# Mutating a minibinder against a DUF2383 domain protein

The target was a DUF2383 domain-containing protein from Oxalobacteraceae.

Target sequence: MTTPDDAAQRAQLNALARGLRDLHKQLLHIETQYFGAVGSPLELLQLVTNHPHFAWLQKLSGLMAQIDERLDEPETIAAADALVFRRAVEALIGPSEQGDMEFRAKYNALLHDAPEVVMAHGAVRQLLAAIGTAPAA

Starting minibinder: GRRRRAEEIRERFRRFLEEMRVGDPEDVAQEIVAFIVEEAREVEGDRELYVLLFELGLEVIEKRTYRRLMALASFMIGEEAYDVFREVMRANR

Predicted structure:
């Protein structure tokens, strides 16, 4: 049985997942420019999954996959379930000072260097703020 | 038409699998996903061909690995194709 809260949580998580995919795309774009890779899809996928230069991004892409996996399950999503994902994303990109320091160091360097990352970051931060709150009247 | 295109996709996939070397499951999955992505870029928005293609991958890749690798590759195929991938995974959970 789907409740109104379940539908709202699913909408929030779907929006978050889409925002994270856009953020991930912007980070990959910049990292490939620094790396100098010339990308066939196979070459790029192999680099992103195996090469140390890109390894830090797997924490983000893994979380993206976990959100999608949860959304594909039929069980209702409570606000508490959605907040777990919010906390996990905030551990990677902030604003909490407590989080993944290795990811944060690399992430913040790119955030300061690229307008497209700043835009995607801001969009994700807005989506995160909505998770676990009542919709505006 | 689409039937012919579907048969061609199936034949290319079968041949790809027959020619692919046995190896570490992760490396094998990466090669299969790369094939899926390359084919998806040629599908030109045909939803039924996307479904076929993503189902072919699902037959041979463990689901968690497939979700992870396709999420990584999502920017290569675009949101329309990725939405179809999500539907395929939901239908086969």
């Amino acid at each position: 049985m789907t409740t109104p809260d379940d539908a709202a949580q699913r909408a929030q998580l779907n929006a978050l997942a889409r925002g994270l995919r856009d953020l991930h795309k912007q980070l990959l774009h910049i990292e490939t420019q620094y790396f100098g890779a010339v990308g066939s899809p196979l070459e790029l996928l192999q680099l992103v999954t195996n090469h140390p230069h890109f390894a830090w991004l797997q924490k983000l892409s893994g979380l993206m996959a976990q959100i999608d996996e949860r959304l594909d399950e039929p069980e209702t999503i409570a606000a508490a379930d959605a907040l777990v994902f919010r906390r996990a994303v905030e551990a990677l990109i902030g604003p909490s000072e407590q989080g993944d320091m290795e990811f944060r160091a690399k992430y913040n360097a790119l955030l300061h260097d690229a307008p497209e990352v700043v835009m995607a970051h801001g969009a994700v931060r807005q989506l995160l703020a909505a998770i676990g709150t009542a919709p505006a009247a | 038409g689409r039937r012919r295109r579907a048969e061609e996709i199936r034949e290319r996939f079968r041949r790809f699998l027959e020619e692919m070397r046995v190896g570490d499951p992760e490396d094998v999955a990466q090669e299969i996903v790369a094939f899926i992505v390359e084919e998806a870029r040629e599908v030109e928005g045909d939803r039924e061909l996307y479904v076929l293609l993503f189902e072919l991958g699902l037959e041979v890749i463990e689901k968690r690995t497939y979700r992870r690798l396709m999420a990584l590759a999502s920017f290569m195929i675009g949101e329309e194709a990725y939405d179809v991938f999500r539907e395929v995974m939901r239908a086969n959970r």

All structures and binding effects here were computed rather than measured, so they may be mistaken.

## 1. Ala34 to Gly, Tyr82 to Gly

Binder Ala34 rested against target Leu42, while binder Tyr82 lay along target Arg21 and hydrogen-bonded to Asp68. Versus the starting design, this variant was predicted to bind better, and it became the current lead.

Gly34 only grazed the target's Leu42 and Leu45, and Gly82 made no lasting contact. Binder Ala71 and Arg86 gained contacts with target Ser61 and Arg21, respectively. The helices may have settled differently, but the contacts did not explain the gain.

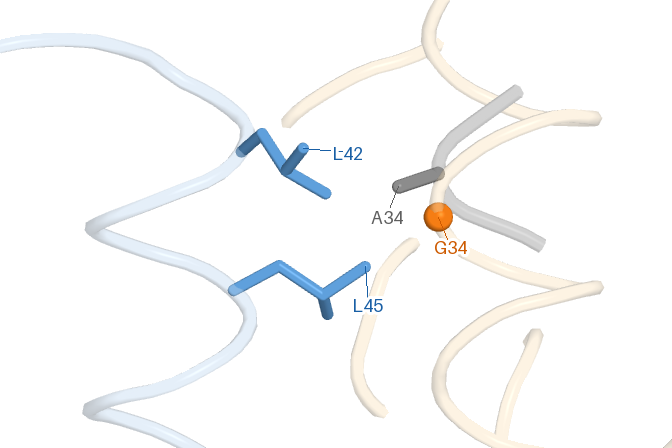
Binder Ala34 to Gly near target Leu42 and Leu45, with the old side chain gray, the new one orange and target residues blue. Throughout, dashed lines are the polar contacts of just the one model drawn; a bond that most other predictions lack is treated as absent in the text.

## 2. Glu79 to Phe, Met89 to Tyr

Binder Glu79 formed salt bridges with target Arg18 and Arg21, and binder Met89 brushed target Asp72. Following these mutations, the target was expected to be bound far more weakly than by the current lead, which stayed.

Phe79 leaned on the target's Arg21 and Asp22, while Tyr89 remained peripheral. An aromatic ring cannot balance the arginines' charge, so the lost salt bridges were the likelier cause.

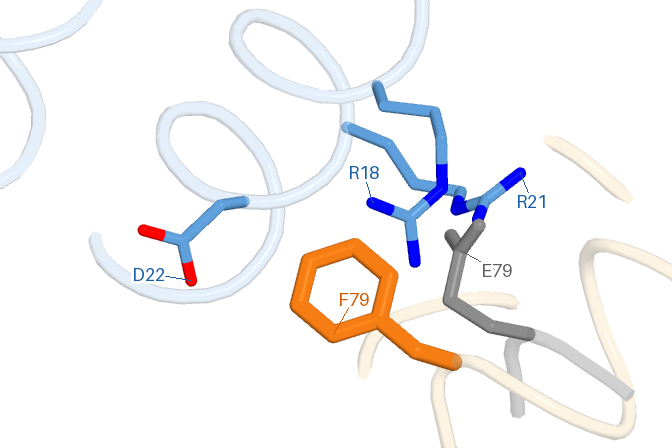
Binder Glu79 to Phe, with target Arg18, Arg21 and Asp22.

## 3. Leu72 to Ala, Met89 to Arg

Binder Leu72 sat against target Gln58 and Ser61, with binder Met89 at the fringe of target Asp72. The computation gave weaker binding for this pair, and neither mutation was kept.

Ala72 only skimmed the surface around the target's Leu45, Val48 and Ser61. Arg89 made a salt bridge to target Asp72, but binder Arg86 lost its packing against target Asp68. The neighboring arginines may have competed for one acidic patch.

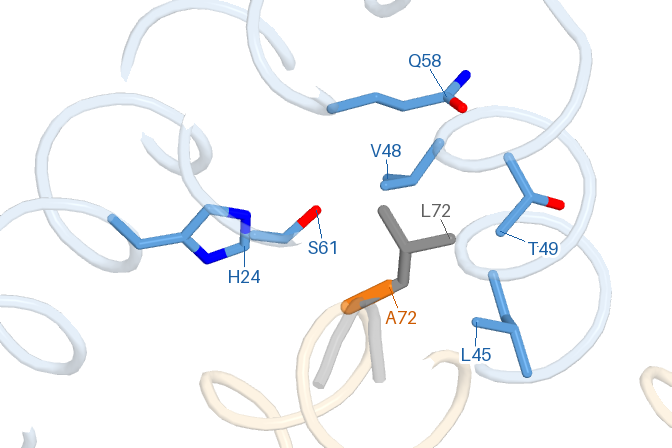
Binder Leu72 to Ala, with target His24, Leu45, Val48, Thr49, Gln58 and Ser61.

## 4. Leu72 to Ala, Arg86 to Met

Binder Leu72 contacted target Gln58 and Ser61. Binder Arg86 lay against target Asp68 and the like-charged Arg21. Versus the current lead, the variant was predicted to bind far worse and was dropped.

Ala72 again made only glancing contacts. Met86 still touched target Asp68, but binder Glu79 lost its salt bridge to target Arg21. Since the previous variant shared Ala72 and suffered less, removing the positive charge beside Asp68 was probably costly.

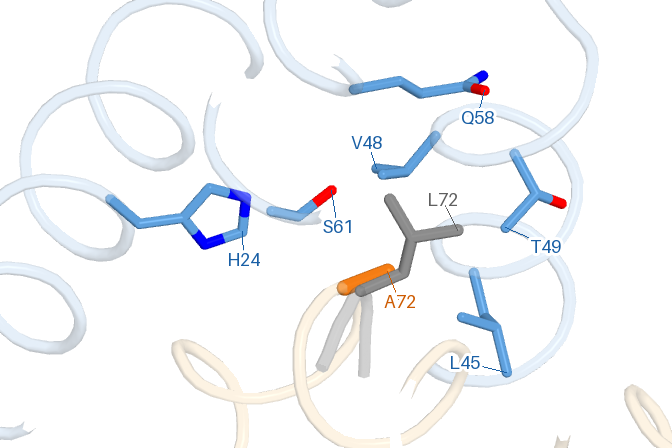
Binder Leu72 to Ala, shown among target His24, Leu45, Val48, Thr49, Gln58 and Ser61.

## 5. Gly34 to Phe, Ala71 to Val

Binder Gly34 grazed target Leu42 and Leu45, and binder Ala71 nestled against target Ser61, Met64 and Ala65. With both enlarged, the target was expected to be bound about as well as by the current lead, which was retained.

Phe34 covered the target's Leu42, Leu45 and Gln46, and Val71 kept alanine's partners. Both sites apparently had room for more hydrophobic bulk without needing it.

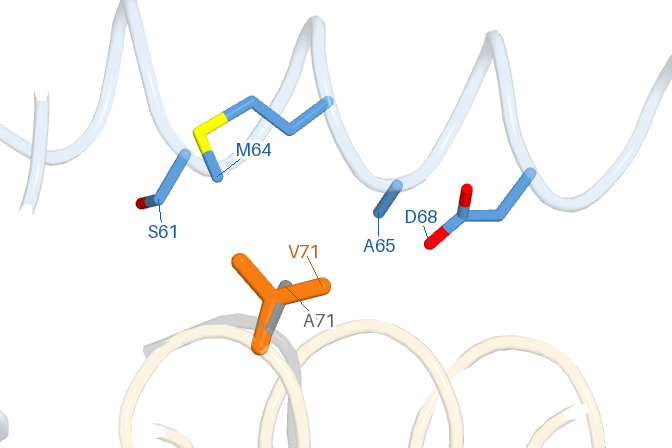
Binder Ala71 to Val, with target Ser61, Met64, Ala65 and Asp68.

## 6. Arg41 to Gln, Arg64 to Glu

Binder Arg41 rested on target Pro41, and binder Arg64 formed a salt bridge with target Glu69. The computed result was much weaker binding, so the current lead stood.

Gln41 scarcely reached the proline, and Glu64 placed a negative charge beside target Glu69. Turning attraction into repulsion was the most plausible source of the damage.

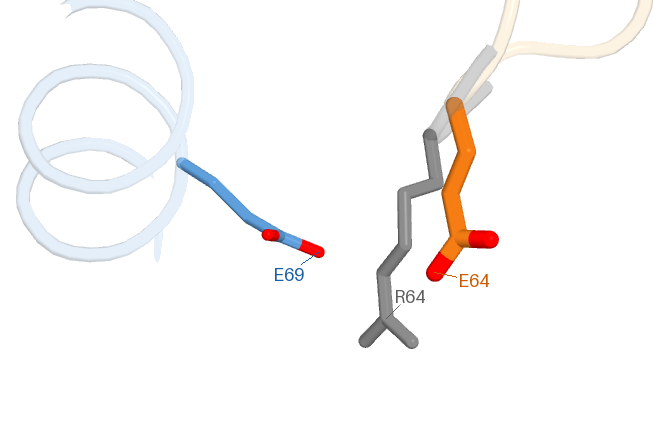
Binder Arg64 to Glu, with target Glu69.

## 7. Gln30 to Thr, Arg90 to Val

Binder Gln30 touched target Thr49 and hydrogen-bonded to Asn50, while binder Arg90 had a salt bridge to target Asp72. Versus the current lead, this variant was modelled to bind about equally well and was not adopted.

Thr30 and Val90 still touched the target's Thr49 and Asp72, respectively, but both polar bonds disappeared. Such bonds at the rim of an interface compete with water, which may be why they seemed dispensable.

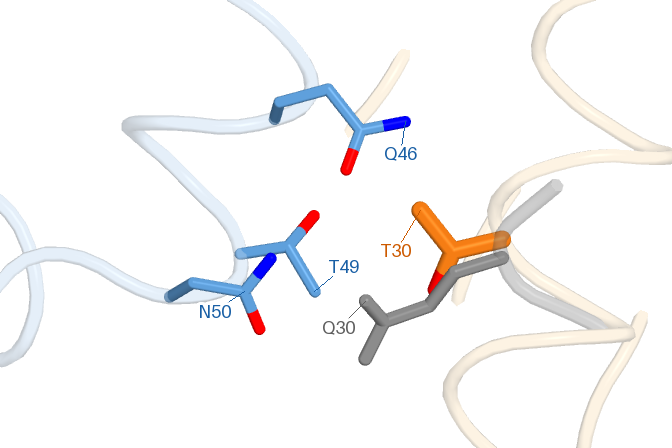
Binder Gln30 to Thr, with target Gln46, Thr49 and Asn50.

## 8. Arg41 to Asn, Met76 to Ile

Binder Arg41 and Met76 both touched target Pro41, and Met76 also reached Leu45. Following these mutations, predicted binding was about the same as for the current lead, which remained in place.

Asn41 had no stable contact, while Ile76 preserved methionine's hydrophobic contacts. Arg41 thus looked expendable, pointing further to Glu64 as the problem in variant 6.

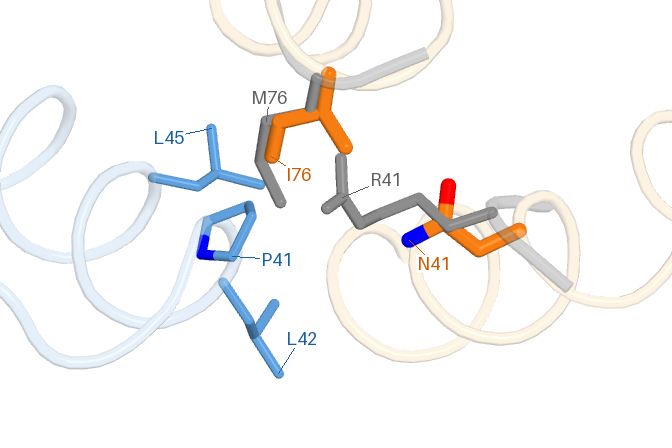
Binder Met76 to Ile and Arg41 to Asn, with target Pro41, Leu42 and Leu45.

## 9. Leu72 to Ala, Gly82 to Tyr

Binder Leu72 lay against target Gln58 and Ser61, whereas binder Gly82 had no consistent partner. The computation gave tighter binding, and this variant became the current lead, carrying Gly34, Ala72 and the original Tyr82.

Tyr82 again lay along target Arg21 and hydrogen-bonded to Asp68, and binder Arg86 no longer crowded Arg21. Ala72 made only light contacts. A tyrosine suits this spot because its ring can cover an arginine while its hydroxyl reaches a carboxylate. However, it had been removed in the improved first variant, and Ala72 had appeared in two poorer ones, so the benefit may have depended on the combination.

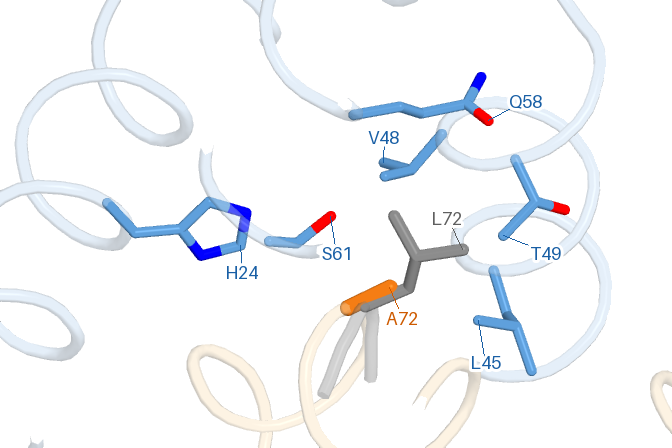
Binder Leu72 to Ala, facing target His24, Leu45, Val48, Thr49, Gln58 and Ser61.

## 10. Ala73 to Lys, Asp83 to Asn

Binder Ala73 brushed target Leu45, and binder Asp83 formed a salt bridge with target Arg18. Versus the current lead, the variant was predicted to bind far worse and was discarded.

Lys73 pressed on target Leu45 and hydrogen-bonded to Thr49, while binder Val33 lost its contact with Leu45. Asn83 gave up the salt bridge. Either a charge on the hydrophobic patch or a missing acid beside the arginines could have been responsible.

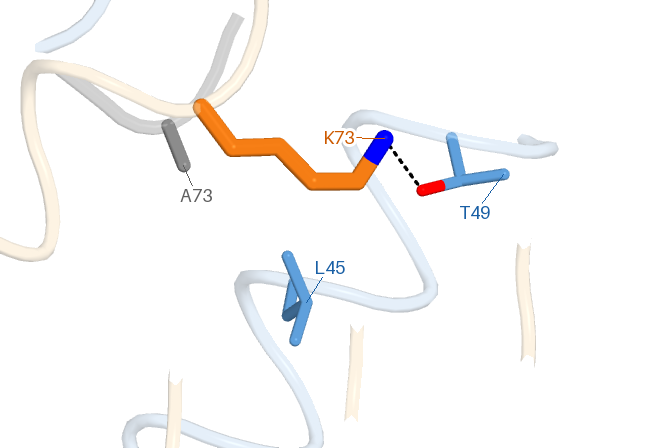
Binder Ala73 to Lys, with target Leu45 and Thr49.

## 11. Ala72 to Asn, Ser74 to Gln

Binder Ala72 skimmed the region around target Val48 and Ser61, and binder Ser74 grazed target Arg21, His24 and Met64. After these mutations, the target was expected to be bound about as well as by the current lead, which was kept.

Asn72 hydrogen-bonded to the target's Thr49, Gln58 and Ser61, and Gln74 to its His24 and Arg21 backbone. The cost of stripping water from these polar groups, plus lost packing at binder Ala71 and Phe75, may have cancelled any gain.

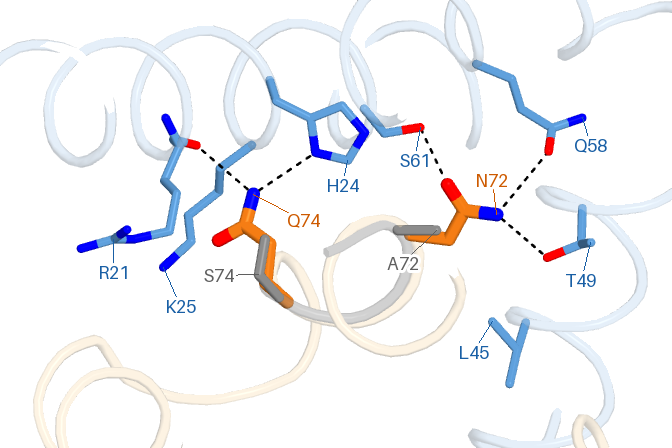
Binder Ala72 to Asn and Ser74 to Gln, with target residues including Arg21, His24, Thr49, Gln58 and Ser61.

## 12. Arg67 to Ile, Met89 to His

Binder Arg67 formed salt bridges with target Glu69 and Asp72, the latter also brushed by binder Met89. Computed binding was weaker for this pair, and the current lead was unchanged.

Ile67 touched the target's Asp68 and Glu69 without offering a countercharge. His89 hydrogen-bonded to target Asp72, probably too little to replace arginine's attraction to this acidic patch.

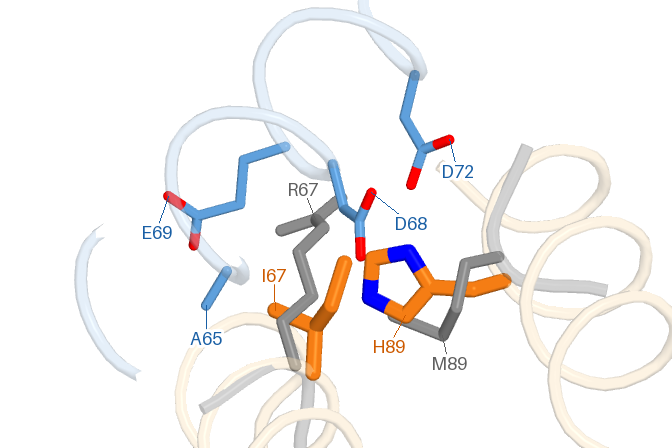
Binder Arg67 to Ile and Met89 to His, with target Ala65, Asp68, Glu69 and Asp72.

## 13. Glu38 to Arg, Phe75 to Tyr

Binder Glu38 rested on target Pro41, and binder Phe75 sat among target Lys25, Leu28, Leu44 and Val48. Versus the current lead, this variant was modelled to bind worse and was set aside.

Arg38 only grazed target Leu42. Tyr75 kept the target's Lys25 and Leu28 but lost Leu44 and Val48. The hydroxyl probably fitted poorly in this largely nonpolar pocket, though Arg38 may have contributed.

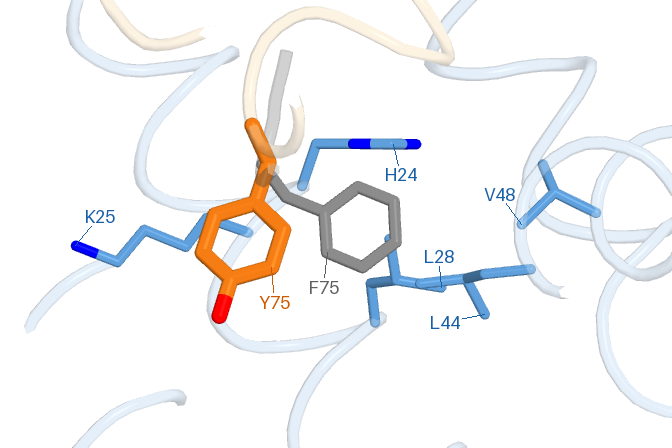
Binder Phe75 to Tyr, with target His24, Lys25, Leu28, Leu44 and Val48.

## 14. Phe75 to Met, Tyr82 to Leu

Binder Phe75 occupied the pocket reaching to target Leu44 and Val48, and binder Tyr82 linked target Arg21 and Asp68. Following these mutations, the target was expected to be bound far more weakly than by the current lead, so neither was kept.

Met75 shifted toward target His29, losing Leu44 and Val48 as tyrosine had. Leu82 still touched target Arg21 but could not hydrogen-bond to Asp68. Hydrophobicity alone apparently did not replace this pair of aromatics.

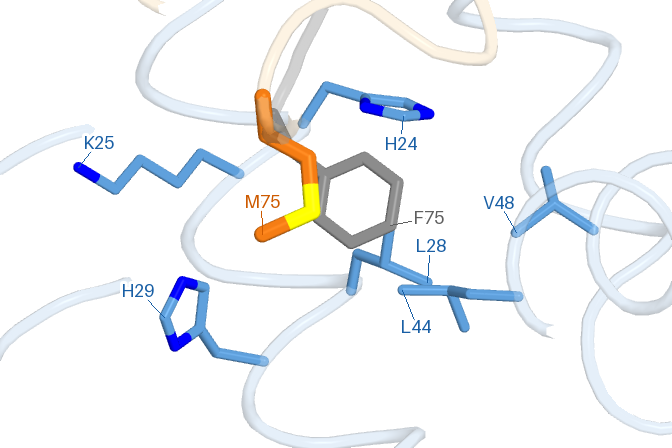
Binder Phe75 to Met, with target His24, Lys25, Leu28, His29, Leu44 and Val48.

## 15. Glu38 to Asp, Ser74 to Tyr

Binder Glu38 contacted target Pro41, and binder Ser74 lightly touched target Arg21, His24 and Met64. The computation gave weaker binding, leaving the current lead in place.

The shorter Asp38 hardly reached the proline. Tyr74 pressed on target Arg21, which lost its salt bridge to binder Glu79. The bulky ring may have disturbed that pairing, although both variants that replaced Glu38 had now fared worse.

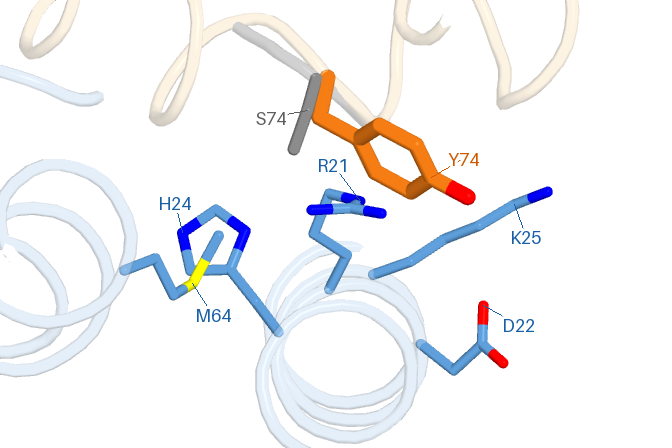
Binder Ser74 to Tyr, with target Arg21, Asp22, His24, Lys25 and Met64.

## 16. Ser74 to His, Met76 to Val

Binder Ser74 sat loosely near target Arg21 and His24, while binder Met76 covered target Pro41, Leu44 and Leu45. Versus the current lead, the variant was predicted to bind about equally well and was not carried forward.

Like glutamine, His74 hydrogen-bonded to the target's His24 and Arg21 backbone. Val76 retained only target Leu45, which binder Ala73 and Phe75 now also touched. These gains may have offset the smaller side chain.

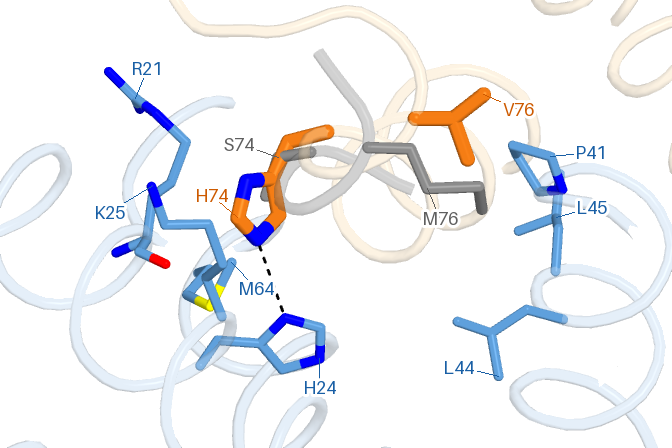
Binder Ser74 to His and Met76 to Val, with target residues including Arg21, His24, Pro41, Leu44 and Leu45.

## 17. Leu69 to Trp, Ala72 to Glu

Binder Leu69 and Ala72 both made only light contact around target Leu45 and Thr49. With these mutations, the target was expected to be bound about as well as by the current lead, which stayed.

Trp69 rested on target Thr49, and Glu72 hydrogen-bonded to the target's His24 and Ser61 while touching Leu45 and Val48. Binder Gln30, Glu31 and Val33 each lost an interaction, suggesting that contacts were traded rather than added.

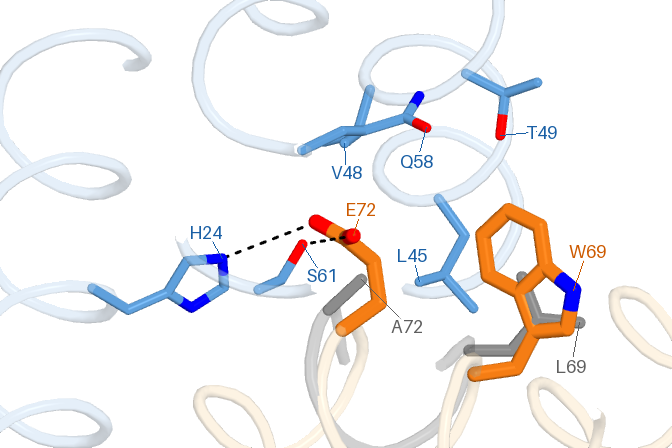
Binder Ala72 to Glu and Leu69 to Trp, with target His24, Leu45, Val48, Thr49, Gln58 and Ser61.

## The best design and what this target wants

Variant 9 was the best overall. It differed from the start only by Ala34 to Gly and Leu72 to Ala, yet was predicted to bind far better, with a confidently modelled interface.

Final sequence: GRRRRAEEIRERFRRFLEEMRVGDPEDVAQEIVGFIVEEAREVEGDRELYVLLFELGLEVIEKRTYRRLMAAASFMIGEEAYDVFREVMRANR

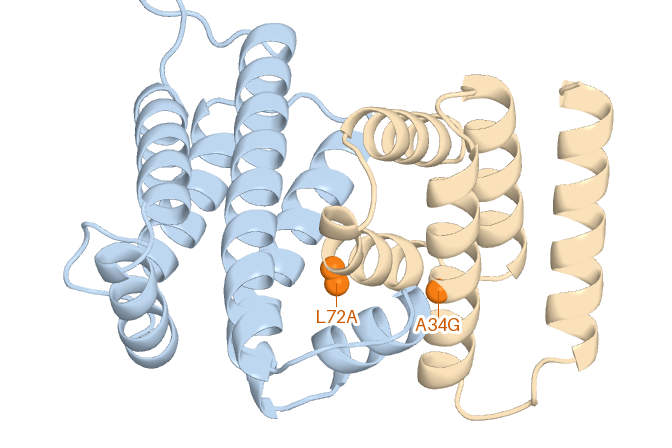
The final complex, with the target pale blue, the binder pale orange and side chains that differ from the start as orange spheres.

Because mutations came in pairs, individual preferences remained inferences. The predictions favored a hydrophobic center, with binder Phe75 against target Leu28, Leu44 and Val48 and a nonpolar residue at binder position 76 over target Leu45. Around it, they favored matched charges: binder Glu79 and Asp83 facing target Arg18 and Arg21, and binder Arg64, Arg67 and Arg86 facing target Asp68, Glu69 and Asp72. Binder Tyr82 linked the two charged patches, and Glu38 seemed worth keeping against target Pro41.

Small residues sufficed at binder positions 34 and 72, and extra packing or hydrogen bonds there brought no predicted gain. Positions 30, 41, 71 and 90 also looked tolerant. The changes to avoid, according to the predictions, were neutralizing or reversing the matched charges, replacing Phe75, and probably placing lysine at 73 or tyrosine at 74.